The target is a DUF2057 family protein from Shewanella: MNTLLKTALITGLFATLNANATTLAFPDTIKVTGVNGEHNGHSQMVDLQQGQQLIEIQYHDIFAANADDSGAWVKSDPLYLLVKFADEGDYQLELPQIYSEDDAYDFLEQPMLTLRNAQGQGEQVTLMTHHQLMAQLLFAKQ

The starting antibody Fv, with its heavy chain (HC) and light chain (LC) each numbered sequentially: VH: QVQLQESGAEVMKPGASVKISCKATGYNFAKSLIEWMKQRPGGGLEYIGEIIPKNNATYYNEKFKGKATFTADTSSNTAYMQLSSLTSEDSAVYYCARHGVFIEYWGQGTTLTVSS VL: DIELTQSPATLSVTPGDSVSLSCRASQSVVMHLHWYQQKSHEPPRLLIKYASELASGIPSRFSGSGSGTDFTLSINSVETEDFGMYFCGQYFLFQYTFGGGTKLEIK

Backbone model:
């Protein structure tokens, strides 16, 4: 599915639920590249609407074995967070502890994160691959 | 603490309309979406749609467009679902509910019986 | 629509037994599969979210596993209050679907 068709499909699904601002903050190792099918690659905090929200992200970090090592990058393909925000509010996303390149690959194999609300409650959420997201969208009813 | 209190059971004739209410307490009604679900005898749940009370923004499952209409009254903290052109297939328990991260609450259900 | 098929339809057990309930999706839902308990004359109650995360206030004898198309709800040492109906459900965007349920009953 090309980028323009993907964007139009996703944007059409979310256009009718324009509600109050909700914010989501991201850790430094997460690059936000899209929100509800619109490109957005420039903030560690995004404004969202209530209801189903779809955020496109990439994981990136650098790991060195010792001080003499120039390091190795681990960068993911695009990953997708689908979360339903019933309440208006401010939220943040937290990664598990990732200390090594191996930890990063283990995380990416089953990418589970913690979503945290303003009251400090945490909830586990799982990222999807592009293929997983597109399969779901092609079978979703309008 | 959080409560969703639905209106009582209804017995209706085919072709009629009915309005089911869901009164919310214990949270900010205006700033939280509310969903409607249908459960026929024998178990399966169906999602009807949702509303954001602050601005009455709605989404309807395609299967229920033209059947269900949602409204909300923030002054009384009450959501409403109207079902039109009733048939025996509309006989079910109807729930208002709230789903999302950190949130899972259900009303007690409203039993609707449609019979001639 | 994504079809969720639960098995078995009925499970007859004695308190203290350990059991597993199955839910299979007609296509992958990744980890977006949730488990609900429904006792007679009550609304559903969320047990497990995102395949394996225990919902708030749910006893640790409940657990969930699986991903993709095959999911399992496990109850370690069934207690008398656990008897009732169990549903799997998924919601993805605006496509909510639920399984037909498994009845857990006393032998």
């Amino acid at each position: 599915m090309n980028t323009l068709l993907k964007t139009a499909l996703i944007t059409g699904l979310f256009a009718t639920l324009n509600a109050n601002a909700t914010t989501l903050a991201f850790p430094d190792t997460i690059k936000v590249t899209g929100v509800n099918g619109e490109h957005n690659g420039h903030s560690q905090m995004v404004d969202l609407q209530q209801g189903q929200q779809l955020i496109e992200i990439q994981y990136h970090d650098i790991f060195a074995a010792n001080a003499d090592d120039s390091g190795a990058w681990v960068k993911s393909d695009p990953l997708y967070l689908l979360v339903k925000f019933a309440d208006e509010g401010d939220y943040q996303l937290e990664l598990p502890q990732i200390y090594s390149e191996d930890d990063a690959y283990d995380f990416l194999e089953q990418p589970m994160l913690t979503l945290r609300n303003a009251q400090g409650q945490g909830e586990q959420v799982t990222l999807m691959t592009h293929h997983q997201l597109m399969a779901q969208l092609l079978f979703a009813k309008q | 603490q959080v409560q969703l209190q639905e209106s009582g059971a209804e017995v209706m004739k085919p072709g009629a309309s009915v309005k089911i209410s869901c009164k919310a307490t214990g949270y900010n009604f205006a700033k939280s979406l509310i969903e409607w679900m249908k459960q026929r005898p024998g178990g399966g749940l169906e999602y009807i749609g949702e509303i954001i009370p602050k601005n009455n923004a709605t989404y309807y499952n395609e299967k229920f467009k033209g059947k269900a209409t949602f409204t909300a009254d923030t002054s009384s903290n009450t959501a409403y679902m109207q079902l039109s052109s009733l048939t025996s297939e509309d006989s079910a328990v109807y729930y208002c509910a709230r789903h999302g991260v950190f949130i899972e609450y259900w009303g007690q259900g409203t039993t609707l019986t449609v019979s001639s | 629509d994504i079809e969720l098929t639960q098995s078995p339809a009925t499970l007859s057990v004695t308190p203290g037994d350990s059991v597993s309930l199955s839910c299979r999706a007609s296509q992958s839902v990744v980890m977006h599969l949730h488990w609900y308990q429904q006792k007679s004359h009550e609304p559903p109650r969320l047990l497990i979210k995102y395949a394996s995360e225990l919902a708030s206030g749910i006893p640790s004898r409940f657990s969930g596993s699986g991903s993709g198309t095959d999911f399992t709800l496990s109850i370690n040492s069934v207690e008398t209050e656990d008897f009732g109906m169990y549903f799997c459900g998924q919601y993805f965007l605006f496509q909510y679907t639920f399984g037909g349920g498994t009845k857990l009953e006393i032998k």

Every structure here is computed, and every statement about binding rests on a predicted assessment of the interface rather than a measurement.

## Design 1: HC Val101

With isoleucine in place of HC Val101, in CDR-H3, computed binding is essentially unchanged. Both residues hydrogen-bond backbone to backbone with target Lys84 and lie against target Val83, Leu115 and Glu123, although isoleucine loses valine's contact with Phe85. The site seems to accept either branched side chain, and the starting design remains the parent.

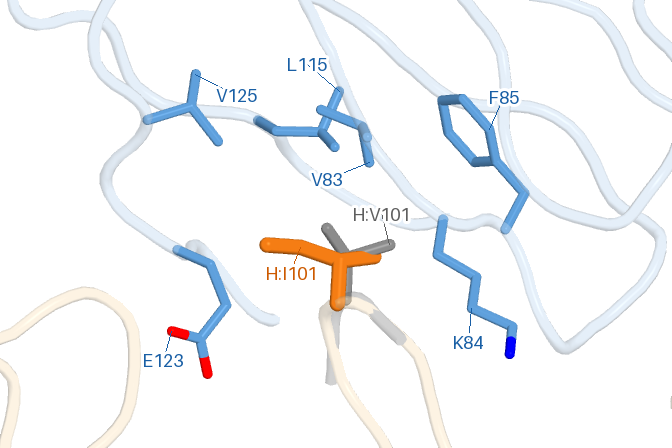
Isoleucine (orange) in place of HC Val101 (gray), with target residues in blue, including Val83, Lys84 and Leu115. Dashes in these pictures mark polar contacts in a single prediction; the text follows the consensus of the predictions, so the two can differ.

## Design 2: LC Phe92

Leucine in place of LC Phe92, in CDR-L3, is predicted to be harmless. The ring reaches target Leu82, Met128, Leu133 and Gln136, while leucine keeps only Leu82 and Gln136. A smaller hydrophobic group apparently suffices, but it brings no gain and is not kept.

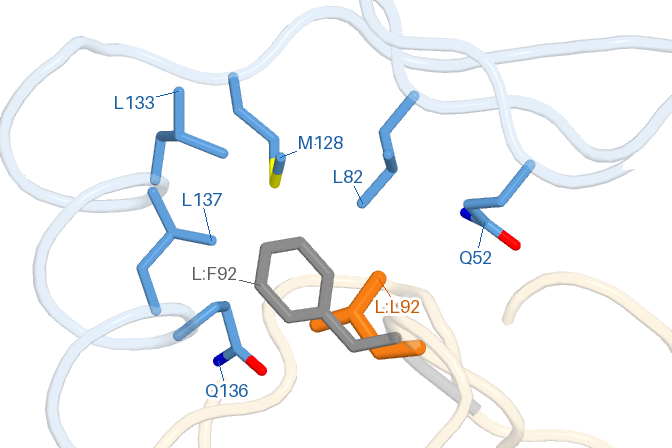
Leucine in place of LC Phe92, with target Leu82, Met128, Leu133 and Gln136.

## Design 3: HC Ser32

Putting alanine in place of HC Ser32, in CDR-H1, makes the modelled interface deteriorate sharply. Serine hydrogen-bonds to target Asp87 and the backbone of target Ala86. The variant cannot be placed reliably on the target, but since alanine differs only by lacking the hydroxyl, those bonds are the likely loss. Serine stays.

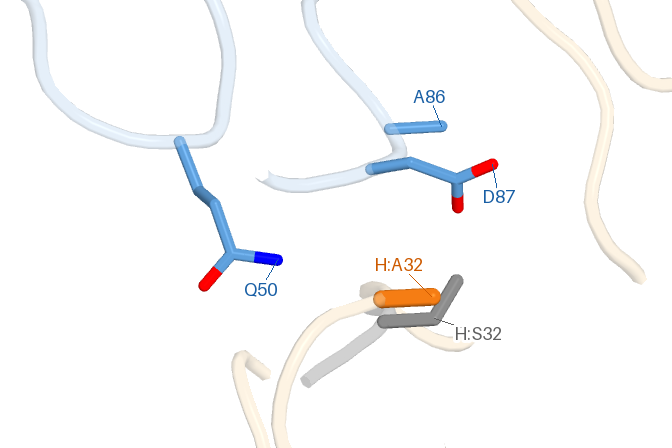
Alanine in place of HC Ser32, near target Ala86 and Asp87.

## Design 4: LC Val30

Asparagine in place of LC Val30, in CDR-L1, has a neutral predicted effect. Valine rests against target Met128 and Gln132, whereas asparagine only grazes them and Gln136. This small contact seems to contribute little, and the parent is unchanged.

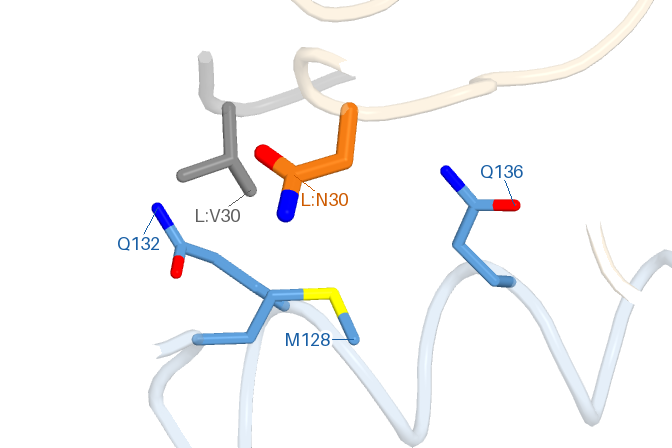
Asparagine in place of LC Val30, with target Met128, Gln132 and Gln136.

## Design 5: HC His99

For tyrosine in place of HC His99, in CDR-H3, the predicted effect is strongly negative. Histidine only brushes target Lys84 and Ala86, so its contacts do not explain the result, and the variant's binding mode is uncertain. Perhaps the larger ring crowds the neighbors that hold this stretch of the target. Histidine is retained.

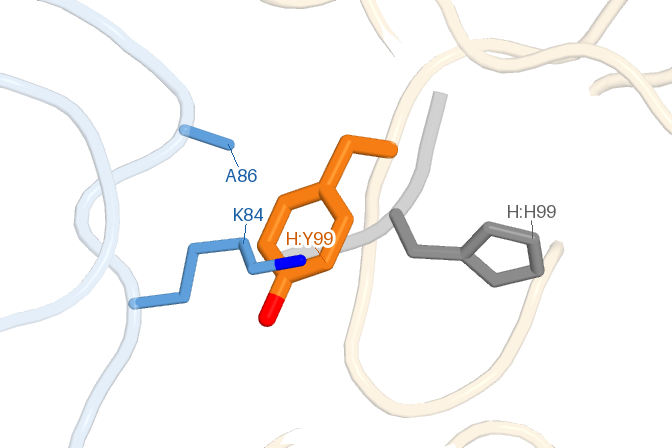
Tyrosine in place of HC His99, near target Lys84 and Ala86.

## Design 6: HC Ser32

With isoleucine in place of HC Ser32, computed binding goes down steeply. Again there is no trustworthy model of the complex. Neither a small nor a bulky nonpolar residue can reproduce serine's hydrogen bonds to target Ala86 and Asp87, which strengthens the case for the hydroxyl. The parent keeps it.

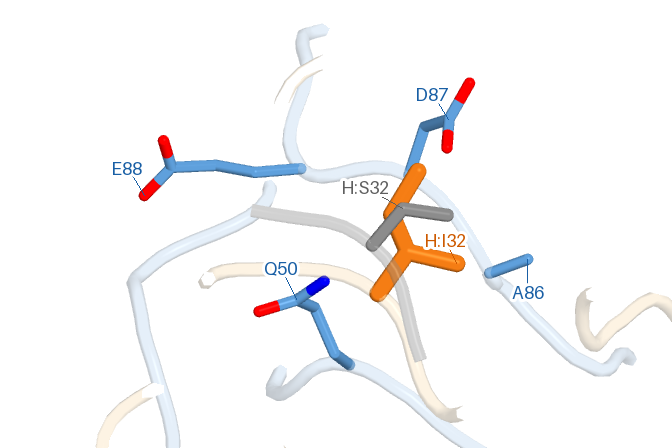
Isoleucine in place of HC Ser32, with the variant laid onto the parent's pose beside target Ala86 and Asp87.

## Design 7: HC Lys31

Tyrosine in place of HC Lys31, in CDR-H1, leaves the modelled interface about as good as before. The salt bridge to target Glu88 disappears, but tyrosine still leans on that residue, and the backbone keeps its hydrogen bonds to target Gln50 and Glu88. The main chain probably matters more here than the charge. The mutation is not adopted.

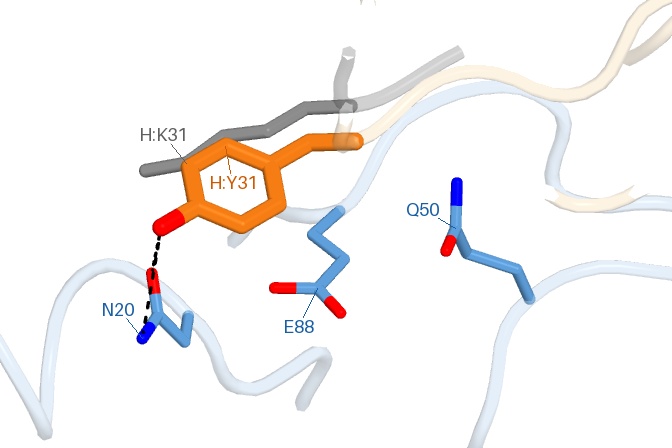
Tyrosine in place of HC Lys31, with target Gln50 and Glu88.

## Design 8: LC Glu53

Asparagine in place of LC Glu53, in CDR-L2, is predicted to be helpful. Glutamate lies against target Gln124 and hydrogen-bonds to its backbone, while asparagine only skims target Glu123 and Gln124. Elsewhere, the backbone of LC Tyr91 gains a hydrogen bond to target Gln52, and that of HC Phe102 loses one to target Glu123.

The benefit may be electrostatic. In designs 1 and 4, LC Glu53 sits close to the similarly charged target Glu123, and a neutral amide would relieve that repulsion. This design becomes the parent.

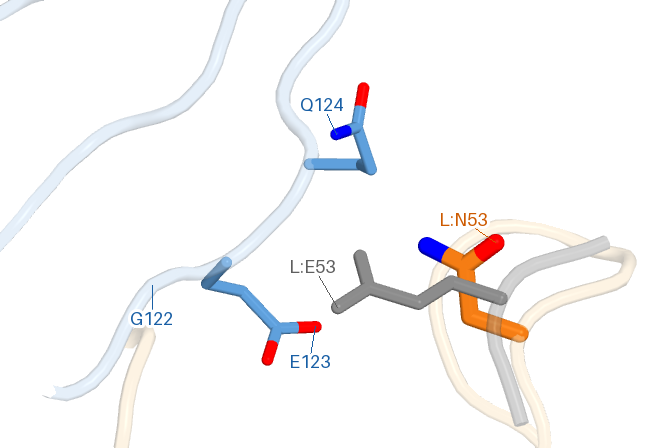
Asparagine in place of LC Glu53, beside target Glu123 and Gln124.

## Design 9: LC Tyr50

Computed binding holds steady with glutamate in place of LC Tyr50, in CDR-L2. Either side chain makes only glancing contact with target Gln124, so in this parent there seems to be little to lose. Tyrosine is carried forward.

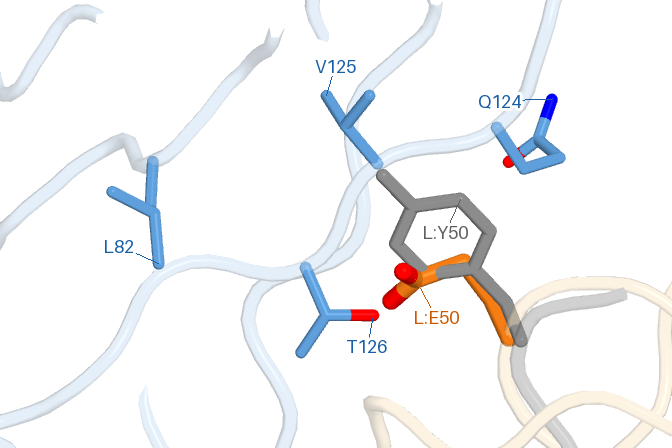
Glutamate in place of LC Tyr50, near target Gln124, Val125 and Thr126.

## Design 10: LC His32

With tyrosine in place of LC His32, in CDR-L1, the modelled interface improves. Histidine simply rests on target Leu82. Tyrosine keeps that contact and adds hydrogen bonds to the backbones of target Leu82 and Thr126, plausibly because its longer reach brings a hydroxyl to these strands. LC Tyr50 also now settles against target Glu123 and Val125. The mutation joins Asn53 in the new parent.

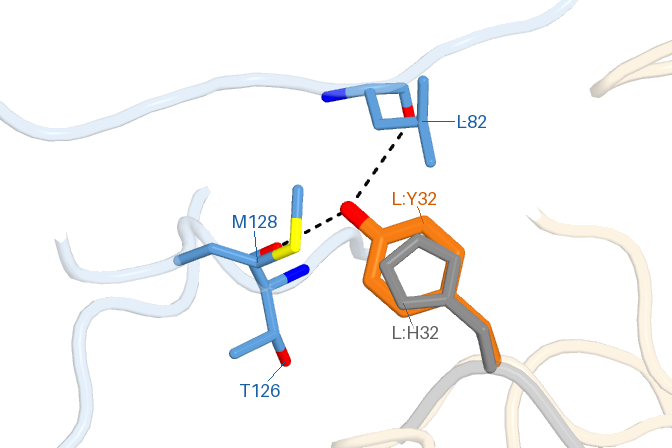
Tyrosine in place of LC His32, with target Leu82, Thr126 and Met128.

## Design 11: LC Met31

Arginine in place of LC Met31, in CDR-L1, has a positive predicted effect. Both side chains lie against target Thr126, so the contacts offer no clear explanation. A charged group may suit a partly exposed position better than methionine does. Arginine is kept in the parent.

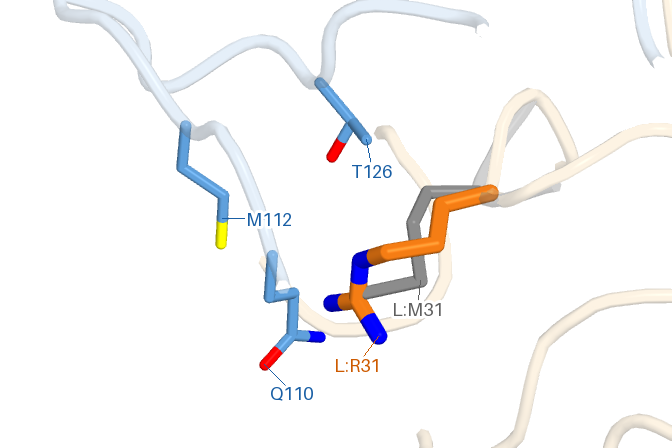
Arginine in place of LC Met31, with target Gln110, Met112 and Thr126.

## Design 12: HC 35, 99 and 103, LC 30

This design has tyrosine in place of each of HC Glu35, His99 and Ile103, and glutamine in place of LC Val30. Together they are predicted to be very harmful, and no dependable complex emerges. The mutations remove the salt bridge from HC Glu35 to target Lys84, add bulk where HC Ile103 skirts target Ala86 and Asp87, and alter the LC contact with target Met128 and Gln132. HC Tyr99 was damaging by itself in design 5 and could account for the result, so the others cannot be judged. None is kept.

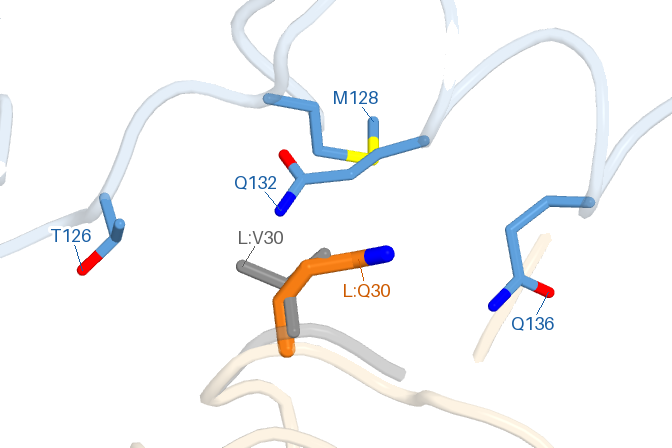
Glutamine in place of LC Val30, with target Thr126, Met128 and Gln132.

## Design 13: HC 101 and 103, LC 91 and 92

Here we have isoleucine in place of HC Val101, glutamate in place of HC Ile103, glutamate in place of LC Tyr91 and isoleucine in place of LC Phe92. Computed binding goes up.

HC Ile101 preserves valine's contacts, and LC Ile92 preserves those of the ring with target Leu82, Met128 and Gln136. HC Glu103 fits more closely against target Ala86 and Asp87, despite sharing the latter's charge. LC Glu91 keeps the backbone hydrogen bond to target Gln52 but gives up tyrosine's contact with Lys84. Elsewhere, LC Arg31 gains a hydrogen bond to target Thr126, and HC Lys31 regains its salt bridge to target Glu88.

No single mutation can take the credit, and HC Ile101 alone was neutral in design 1. All four pass into the new parent.

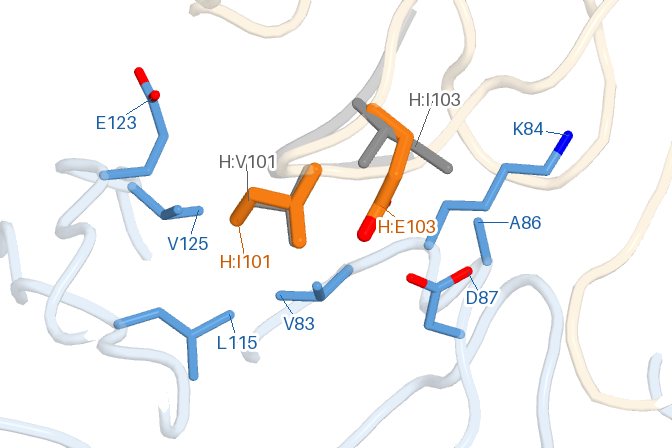
Isoleucine in place of HC Val101 and glutamate in place of HC Ile103, with target Val83, Lys84, Ala86, Asp87 and Leu115.

## Design 14: HC 102, LC 32, 53 and 94

With leucine in place of HC Phe102, phenylalanine in place of LC Tyr32, aspartate in place of LC Asn53 and leucine in place of LC Phe94, the modelled interface deteriorates greatly.

HC Leu102 still meets target Tyr91, Asn117, Gly122 and Glu123, but loses the ring's contacts with Leu115, Arg116 and Gln121. LC Phe32, lacking the hydroxyl, loses the backbone bonds to target Leu82 and Thr126 and instead touches Met128 and Gln136. LC Asn53 has by now acquired hydrogen bonds to target Glu123 and the Gln124 backbone, which aspartate trades for a like charge beside Glu123. LC Leu94 no longer reaches target Leu13 and Phe14. Any of these could contribute, and the parent stands.

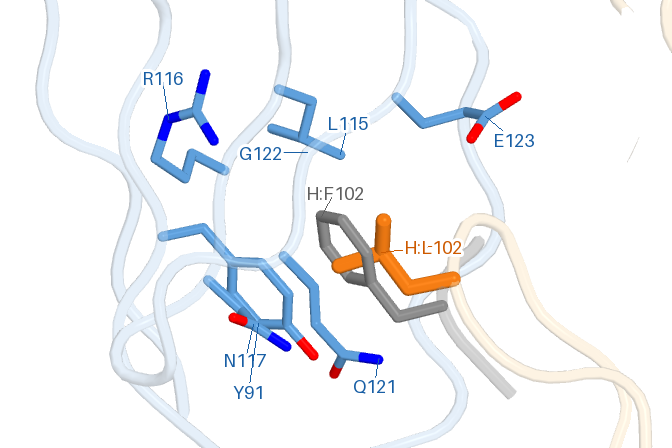
Leucine in place of HC Phe102, with target Tyr91, Leu115, Asn117 and Glu123.

## Design 15: HC Asn55

Leucine in place of HC Asn55, in CDR-H2, is predicted to be harmless. In this parent asparagine only grazes target Asn18 and Ala19, and leucine just brushes Ala19. The position looks peripheral, and asparagine remains.

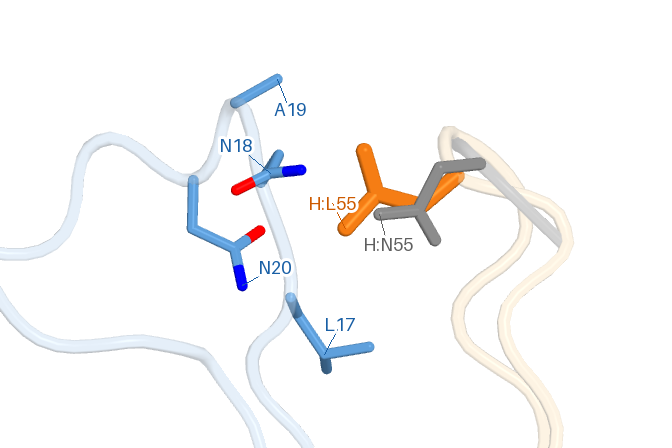
Leucine in place of HC Asn55, near target Asn18 and Ala19.

## Design 16: LC Tyr50

Asparagine in place of LC Tyr50 sends computed binding far down. The ring now lies against target Glu123, which asparagine scarcely reaches. The hydrogen bonds from LC Asn53 to target Glu123 and from LC Arg31 to target Thr126 also disappear. Glutamate was tolerated in design 9, but before the ring had made this contact, so the position may have gained importance as its neighbors changed. The substitutions also differ, which leaves that reading tentative. Tyrosine stays.

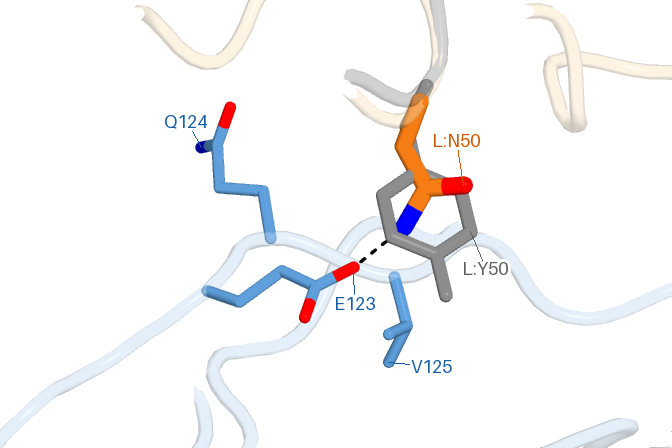
Asparagine in place of LC Tyr50, with target Glu123, Gln124 and Val125.

## The resulting design

Design 13 is the best overall, with a confidently modelled interface and much better predicted binding than the start. It carries HC Ile101 and Glu103, and LC Arg31, Tyr32, Asn53, Glu91 and Ile92.

Its sequence is: VH: QVQLQESGAEVMKPGASVKISCKATGYNFAKSLIEWMKQRPGGGLEYIGEIIPKNNATYYNEKFKGKATFTADTSSNTAYMQLSSLTSEDSAVYYCARHGIFEEYWGQGTTLTVSS VL: DIELTQSPATLSVTPGDSVSLSCRASQSVVRYLHWYQQKSHEPPRLLIKYASNLASGIPSRFSGSGSGTDFTLSINSVETEDFGMYFCGQEILFQYTFGGGTKLEIK

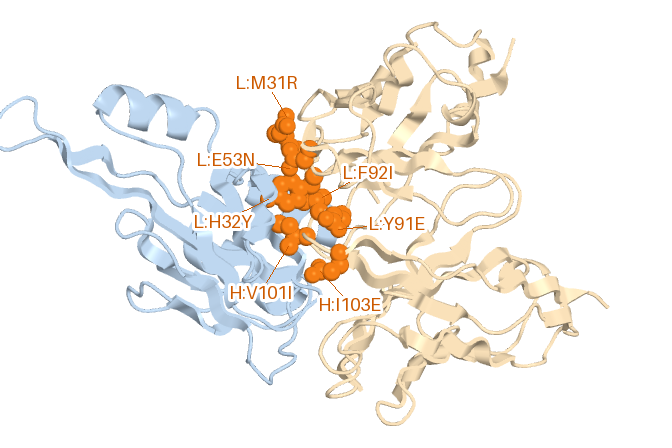
The whole final complex, with the target pale blue, the binder pale orange and the side chains that differ from the start as orange spheres.

## What the target wants

Along target Lys84 to Glu88, the predictions favor precise polar pairing. HC Ser32 offers its hydroxyl to target Asp87, while the backbones of HC 31, 33 and 101 hydrogen-bond to this stretch. HC Glu35 and Glu50 form salt bridges with target Lys84, and HC Arg98 with target Asp87, though these were never tested singly.

Along target Glu123 to Thr126, the favored LC residues are arginine at 31, tyrosine at 32 to reach the target backbone, a neutral amide at 53 and, in the final setting, tyrosine at 50. Hydrophobic contacts complete the modelled interface, with HC Phe102 against target Tyr91 and Leu115, and LC Leu93 and Phe94 against target Leu13 and Phe14. HC 101 and LC 92 accept more than one hydrophobic side chain, and HC 31, HC 55 and LC 30 also tolerate change.

The predictions argue against nonpolar residues at HC 32, tyrosine at HC 99, an acid at LC 53, and shortening LC Tyr50 once it lies against target Glu123.